Q: The target is an ACT domain-containing protein from Actinomycetota, possibly just one domain of it.

Target sequence: MPVQQLTVFLENQTGRLAEVTRILKEADINLKGFSTTEARDYGILRLIVSNTETARMKLKEAGFTTHIADAICIKVEDKPGELYKILELLAGEKINIDYIYVIADTRLVLSVSDIEKTESILKKNGAALC

Starting binder sequence: SEEEKRERRERLKKAAKYIKMYLGLEKANKKTGVNIARDLKELKEAIIEEYPEELKDIKEFFEEDPDLDPEERKRLIKIVEEFLKELNQ

The predicted pose of the binder on its target:
């Protein structure tokens, strides 16, 4: 049920993000979603892609350092309050979300420390897992 | 061979780059109050997975770099020692 997230650590250089996307294009890998975080002289790029291991291999060949981790993917209906319901549920269960971002087709990627507990809570409460 | 020595040197340079990135993120984490502890953990794991052989030799690389600030050199060497412990060597 969890999705694989590919993290890429970027030096703060012009064109590094474009280089990553070119590599994915040349490997015929669909980019389903991404998130970036900037910290001074470094960037951290998080990717959800169609083929995580191939993307990792191609990025490593190009000299990028990467990491693969599990994350939770949920579908949230495009209606008022649907995200609030999920966030209130997780807050009520005291689940800490380290980061969250939107990807294609109204899906959210959640990074939490306890994947199994969080998935159980979400399933019990009718959340649509991807 | 000379080609093998050049390739090893280049891999050492790459490993050093990412270990310096780790130091930079570590400093940002302390100064800004932004919680990037997970990013630090993931970068550490990525470095250990990608550069295990280079970690064995990289302390000398940092010791010999004349352009490093002495305090940064000390911290980089400690970071390498911590990563080596996790490598179980």
């Amino acid at each position: 049920m969890p999705v694989q997230q590919l993290t890429v650590f970027l030096e703060n250089q012009t064109g590094r993000l474009a280089e990553v996307t070119r590599i994915l294009k040349e490997a015929d890998i669909n980019l389903k979603g991404f998130s970036t975080t900037e910290a001074r002289d470094y960037g951290i790029l998080r990717l959800i892609v169609s083929n995580t291991e191939t993307a990792r291999m191609k990025l490593k060949e190009a000299g990028f350092t990467t990491h693969i981790a599990d994350a939770i993917c949920i579908k949230v209906e495009d209606k008022p309050g649907e995200l609030y319901k999920i966030l209130e549920l997780l807050a009520g269960e005291k689940i800490n979300i380290d980061y969250i971002y939107v990807i294609a087709d109204t899906r959210l990627v959640l990074s939490v420390s306890d994947i199994e507990k969080t998935e159980s809570i979400l399933k019990k409460n009718g959340a649509a897992l991807c | 061979s000379e080609e093998e020595k050049r390739e090893r040197r280049e891999r050492l340079k790459k490993a050093a780059k990412y270990i310096k990135m780790y130091l930079g993120l570590e400093k940002a984490n302390k100064k800004t109050g932004v919680n990037i502890a997970r990013d630090l953990k993931e970068l550490k794991e990525a470095i250990i997975e990608e550069y295990p052989e280079e970690l064995k030799d990289i302390k000398e690389f940092f010791e010999e770099d004349p352009d490093l600030d002495p305090e940064e050199r000390k911290r980089l060497i400690k970071i390498v020692e911590e990563f080596l412990k996790e490598l179980n060597q």

All structures and binding effects here are computed rather than measured.

Is the binder substitution K14Y harmful or helpful to the complex?

A: Neither; it is predicted to be roughly neutral. With either residue at this helix 1 position, the binder has no reliable placement on the target. The starting design stays.

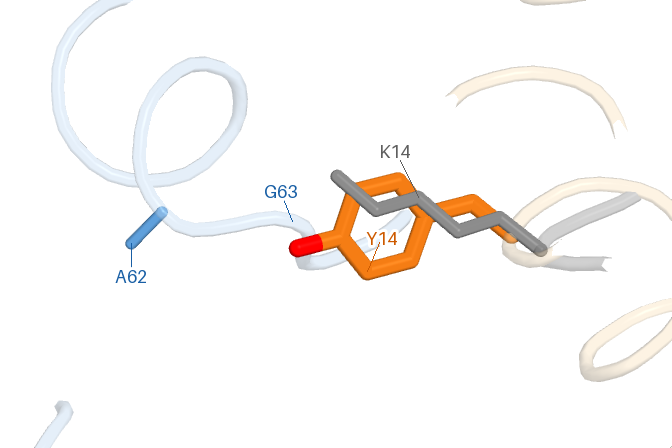
K14Y near target A62 and G63, with the old side chain gray, the new one orange and target residues blue. Only one of the repeated predictions is pictured each time, with dashes for its possible hydrogen bonds; the text goes by what most predictions agree on, which may be fewer bonds.

Q: What does M21Y/R38Q/A46I do to predicted binding?

A: Decline. These substitutions, one in helix 1 and two in helix 2, leave the binder's placement uncertain, so contacts cannot explain the result. They are dropped.

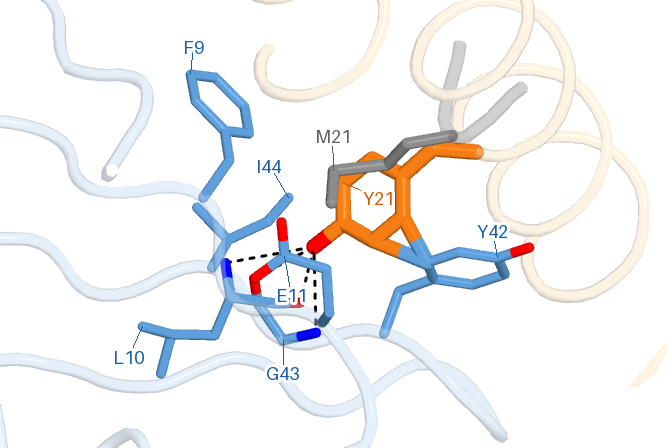
M21Y with target F9, E11, Y42 and I44.

Q: Does L43D/E45F give the target a stronger partner than the best design so far?

A: No, a weaker one is predicted. Helix 2 trades a hydrophobic residue for an acid and an acid for an aromatic, but there is still no dependable interface to interpret.

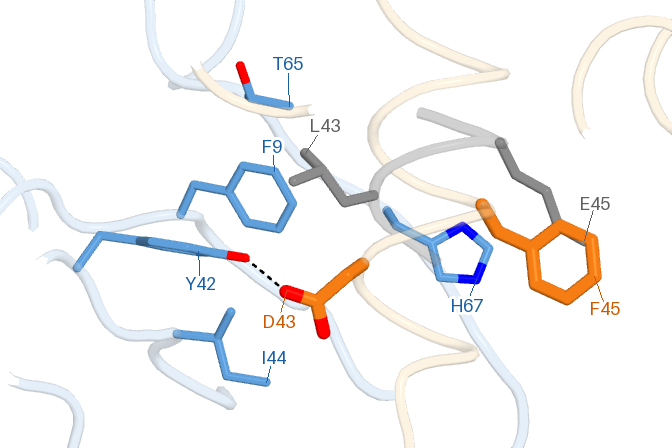
L43D/E45F with target F9, I44, T65 and H67.

Q: Does G24V/E42S retain, exceed or fall short of the binding of the best design so far?

A: It is predicted to exceed it, and a definite binding arrangement emerges. V24 in helix 1 rests against target R40 and Y42, while S42 in helix 2 hydrogen-bonds to target H67. Valine supplies nonpolar surface that glycine lacks, and serine offers a short polar group. Either could be responsible, and both carry forward.

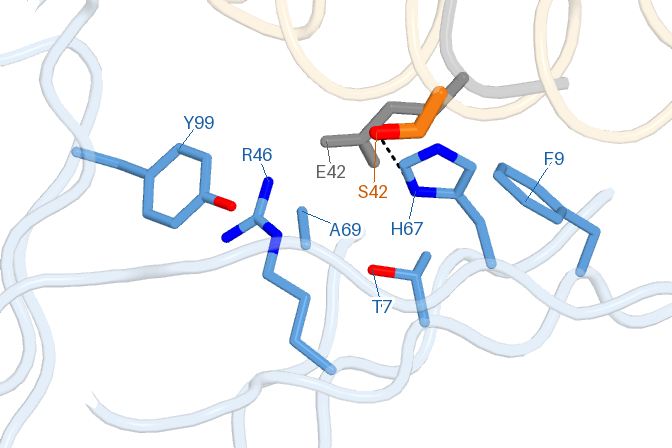
E42S with target F9, R46, H67 and Y99.

Q: Is R38K/E50D a weaker or stronger partner?

A: Stronger, the prediction suggests. In helix 2, K38 keeps arginine's salt bridge to target D98 and contact with Y99, and exchanges contact with S113 for a hydrogen bond to S111. Binder E50 paired with target K60; the shorter D50 also pairs with R56 and hydrogen-bonds to T65, which loses a bond to binder Y18. The same charges may fit better in these shapes. Both are kept.

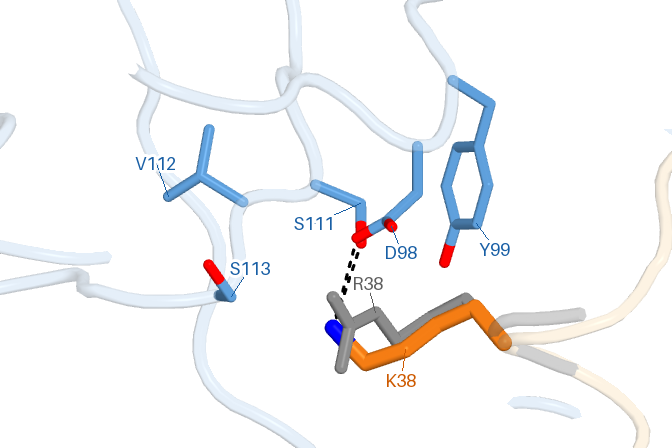
R38K with target D98, Y99, S111 and S113.

Q: Is K17V/N35L/D39M harmful or helpful?

A: Very harmful, as modelled. V17 in helix 1 still touches target E11, and loop position 35 has no lasting contact either way. M39 in helix 2 stays against target I44 but loses aspartate's salt bridge to R46, a plausible cost. Binder I36 and K38 also lose packing, so the cause is not isolated.

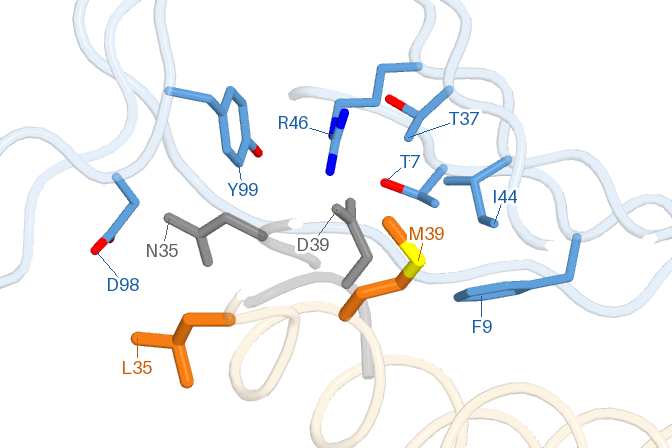
D39M and N35L with target T37, I44, R46 and Y99.

Q: What verdict describes the predicted effect of T32E/I36F/E45A?

A: Improvement. In the binder's loop, I36 touched target I44, and the larger F36 covers T37 as well, while position 32 stays off the interface. A45 in helix 2 gives up a hydrogen bond to target H67. Binder Y18 loses backbone hydrogen bonds but reaches target F9, and V24 reaches A39. Broader nonpolar contact may explain the gain, and all three carry forward.

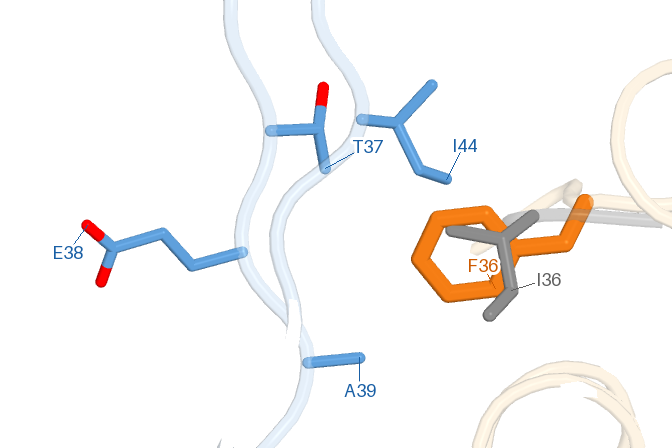
I36F with target T37, A39 and I44.

Q: Does L43Q make a stronger partner than the best design so far?

A: No, a far weaker one is expected. Both side chains lie against target F9 from helix 2, but glutamine brings a polar amide to an aromatic ring. That probably suits it poorly, and a salt bridge gained between binder D50 and target R56 does not compensate.

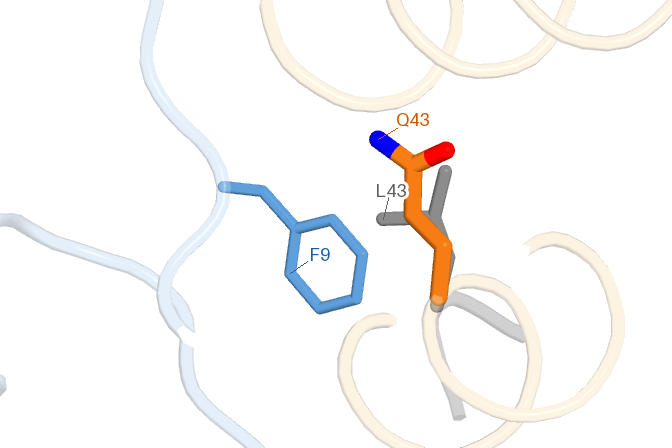
L43Q with target F9.

Q: Does K14T retain, exceed or fall short of the current binding?

A: It retains it, by prediction. Lysine and threonine both only graze target G63, suggesting that this position contributes little. K14 stays.

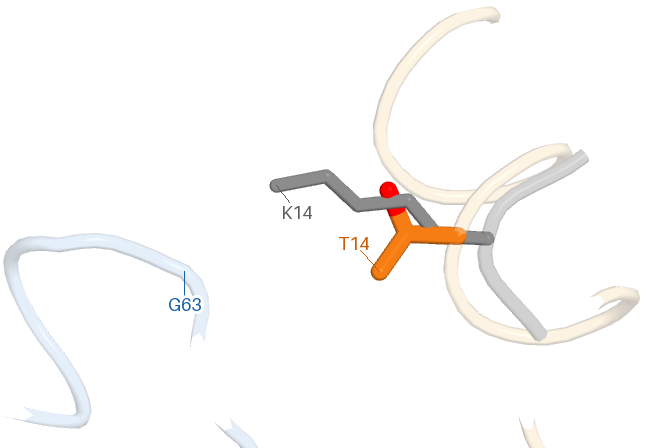
K14T with target G63.

Q: Is M21I/D50Q a weaker or stronger partner?

A: Much weaker in the prediction, with no reliable placement left. Binder M21 lay against target F9 and Y42, and D50 paired with K60. Branched isoleucine may fit those rings less well than flexible methionine, and neutral glutamine cannot form the salt bridge. Their effects cannot be separated.

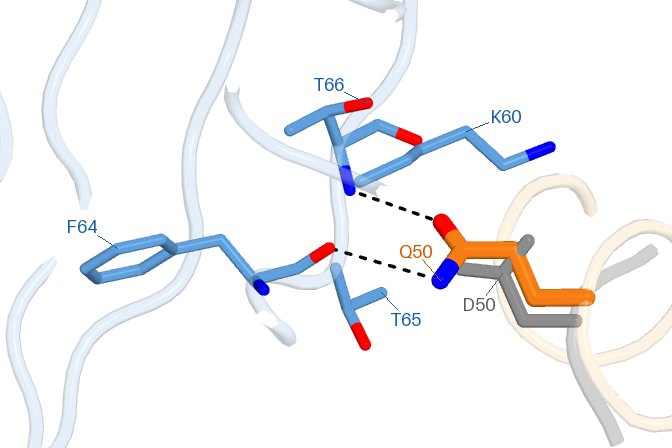
D50Q with target K60, F64, T65 and T66.

Q: Does K17Q/V24P/L43Y harm or help the complex?

A: It is predicted to harm it badly, and the arrangement becomes uncertain. Binder K17 had a salt bridge to target E11, V24 met A39, R40 and Y42, and L43 met F9. Lost charge, a proline disrupting helix 1 and a bulky tyrosine could each contribute.

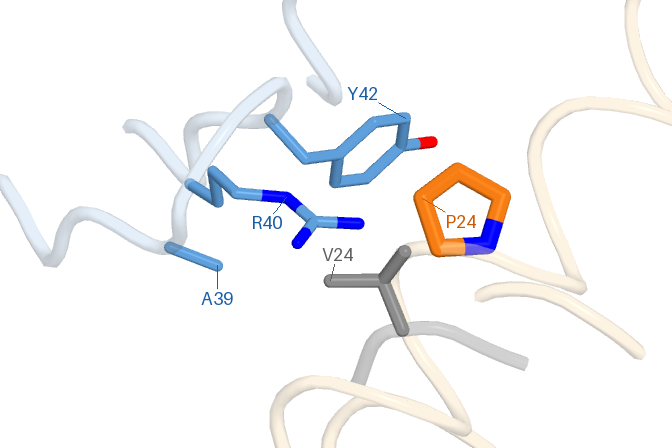
V24P with target A39, R40 and Y42.

Q: What is the predicted consequence of A46T?

A: Decline, and a large one. Binder A46 only brushes target F9, T65, T66 and H67. Threonine presses against T65 and T66 and hydrogen-bonds to the T66 backbone and H67. Those added contacts do not explain the loss; perhaps a branched side chain crowds a place where helix 2 needs to sit close.

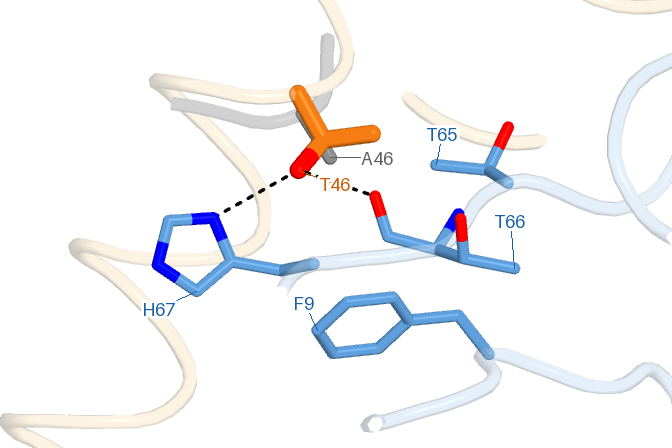
A46T with target F9, T65, T66 and H67.

Q: Does E72Q give the target a stronger partner?

A: No, an equivalent one is predicted. E72 in helix 4 scarcely reaches target R40, and glutamine makes no lasting contact, so the charge seems to matter little. E72 stays.

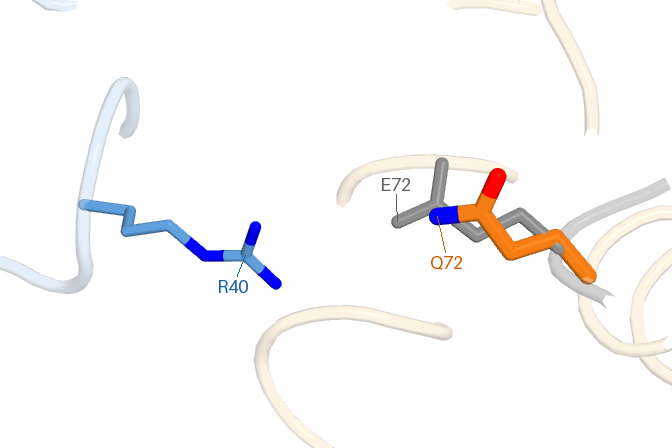
E72Q with target R40.

Q: Does Y18R/D39E retain, exceed or fall short of the best design so far?

A: Its predicted binding falls far short. Y18 in helix 1 lay against target F9 and T65. Arginine replaces that packing with a salt bridge to E11 and hydrogen bonds to T65 and the G63 backbone. Binder E39 preserves the contacts with target I44 and R46. Losing the aromatic ring is a plausible cause, though the longer acid may also fit less well.

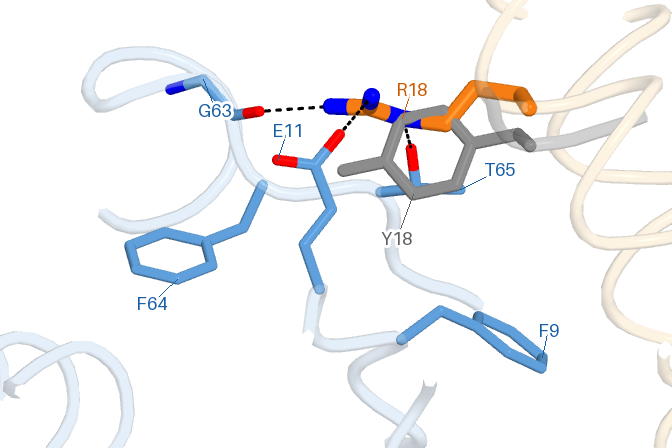
Y18R with target F9, E11, G63 and T65.

Q: Is L25Q a weaker or stronger partner?

A: Far weaker, as computed. L25 in helix 1 sits against target I44, which glutamine hardly reaches. Binder Y18 also leaves target F9 for backbone hydrogen bonds, and V24 loses A39. Leucine appears to hold a wider nonpolar patch together.

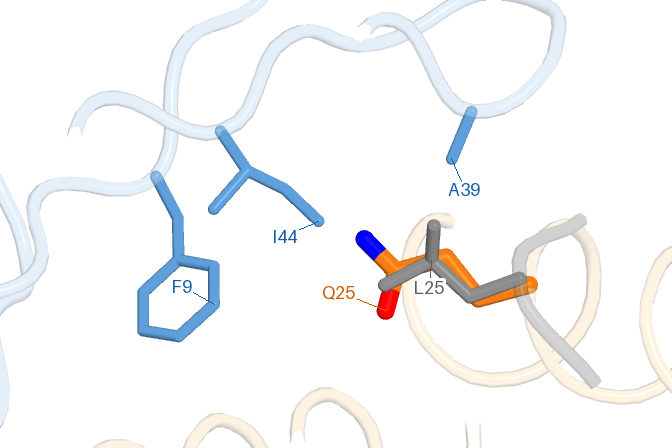
L25Q with target F9, A39 and I44.

Q: Is K17Y/D50S harmful or helpful?

A: Harmful, according to the prediction. Binder Y17 touches target E11 and Y42 and hydrogen-bonds to the N12 backbone, but lysine's salt bridge to E11 is gone. Binder S50 loses the bridge to target K60 and makes no lasting contact. The new contacts apparently do not repay the lost charge pairs.

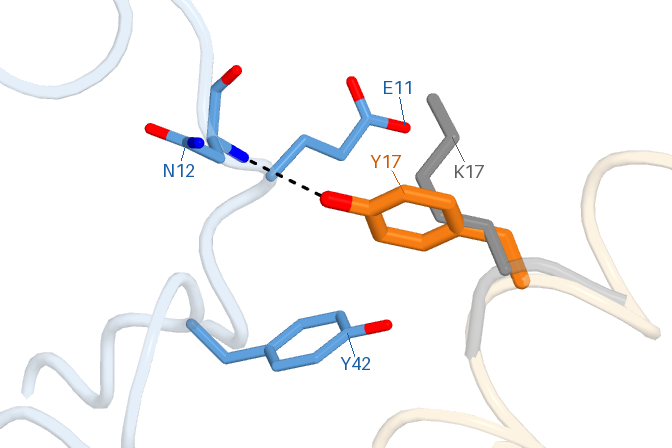
K17Y with target E11, N12 and Y42.

Q: Which word sums up the predicted effect of Y18W/L43V?

A: Decline. Binder W18 keeps tyrosine's contacts with target F9 and T65, adds L10, E11 and Y42, and hydrogen-bonds to T65. Binder V43 still touches F9. The contacts do not explain the loss, though valine may fill leucine's space incompletely, or tryptophan may be too large.

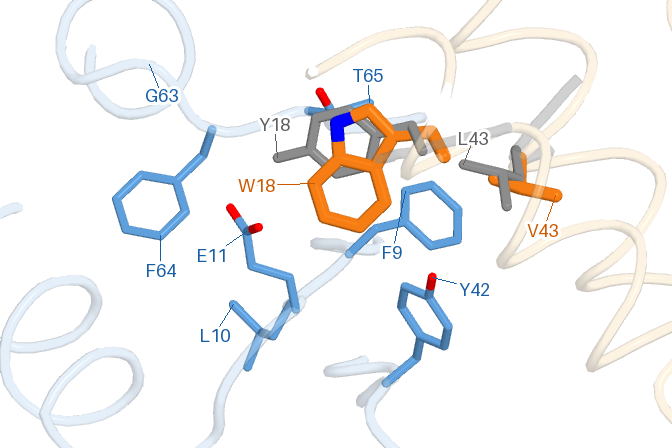
Y18W/L43V with target F9, E11, Y42 and T65.

Q: Does K38E/A46L make a stronger partner than the best design so far?

A: No, a far weaker one is predicted, without a dependable placement. Binder K38 paired with target D98 and hydrogen-bonded to S111 and the V112 backbone; glutamate would probably repel D98. Leucine also adds bulk where binder A46 just skimmed target F9 and T65 to H67. Either could be disruptive.

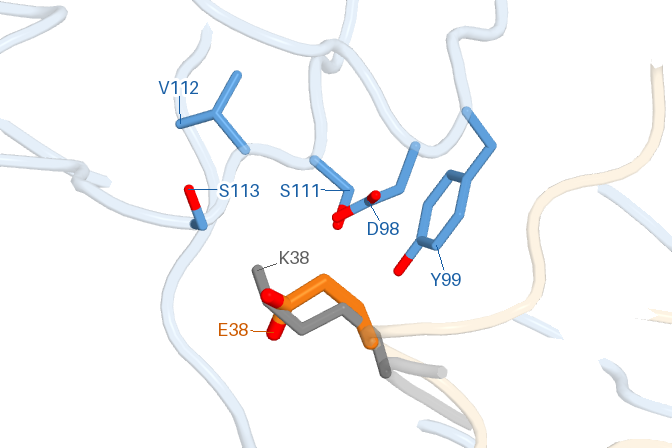
K38E with target D98, Y99, S111 and V112.

Q: Does S42D retain, exceed or fall short of the current binding?

A: It exceeds it in the prediction, and is kept. Like serine, binder D42 lies against target H67. Binder Y18 gains a hydrogen bond to the target T65 backbone, A46 settles against F9, and K38 gains Y99 while losing its bonds to D98 and S111. A short acid may suit the histidine and seat helix 2 better, though no new bond from D42 shows why.

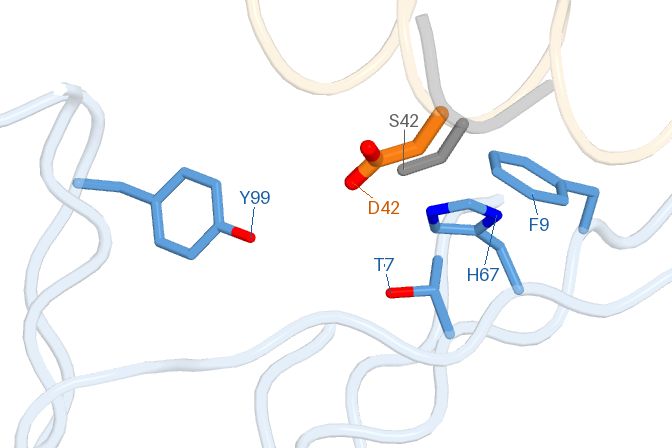
S42D with target T7, F9, H67 and Y99.

Q: Which design is best overall?

A: That last variant, which differs from the start by G24V/T32E/I36F/R38K/E42D/E45A/E50D. Its predicted binding is far better, and its modelled interface is confident.

Final binder sequence: SEEEKRERRERLKKAAKYIKMYLVLEKANKKEGVNFAKDLKDLKAAIIEDYPEELKDIKEFFEEDPDLDPEERKRLIKIVEEFLKELNQ

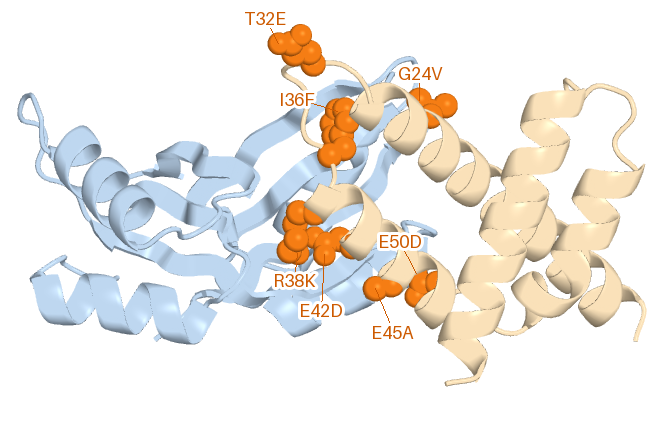
The final complex, with the target pale blue, the binder pale orange and side chains that differ from the start as orange spheres.

Q: What does this target want from a binder?

A: The predictions favor nonpolar cover for its exposed strands. Binder Y18, M21, L43 and A46 surround target F9, while M21 and V24 meet Y42, and L25 and F36 meet I44. Glutamine at either leucine is very costly on its own, as is threonine at 46, which seems best left small.

Around this patch, they favor complementary charges: binder D39 with target R46, E49 with R56, and D50 with K60. They also favor a short acid at binder 42 beside target H67. Lysines at binder 17 and 38 sit by target E11 and D98, though neither forms a salt bridge in the final model. Support for these lysines, D39 and D50 comes from combined substitutions, and E49 is untested. Binder positions 14 and 72 appear tolerant.

The predictions argue against putting polar groups in place of the interface leucines, enlarging position 46, or giving up the charge pairs, and extra contacts alone do not make a design better.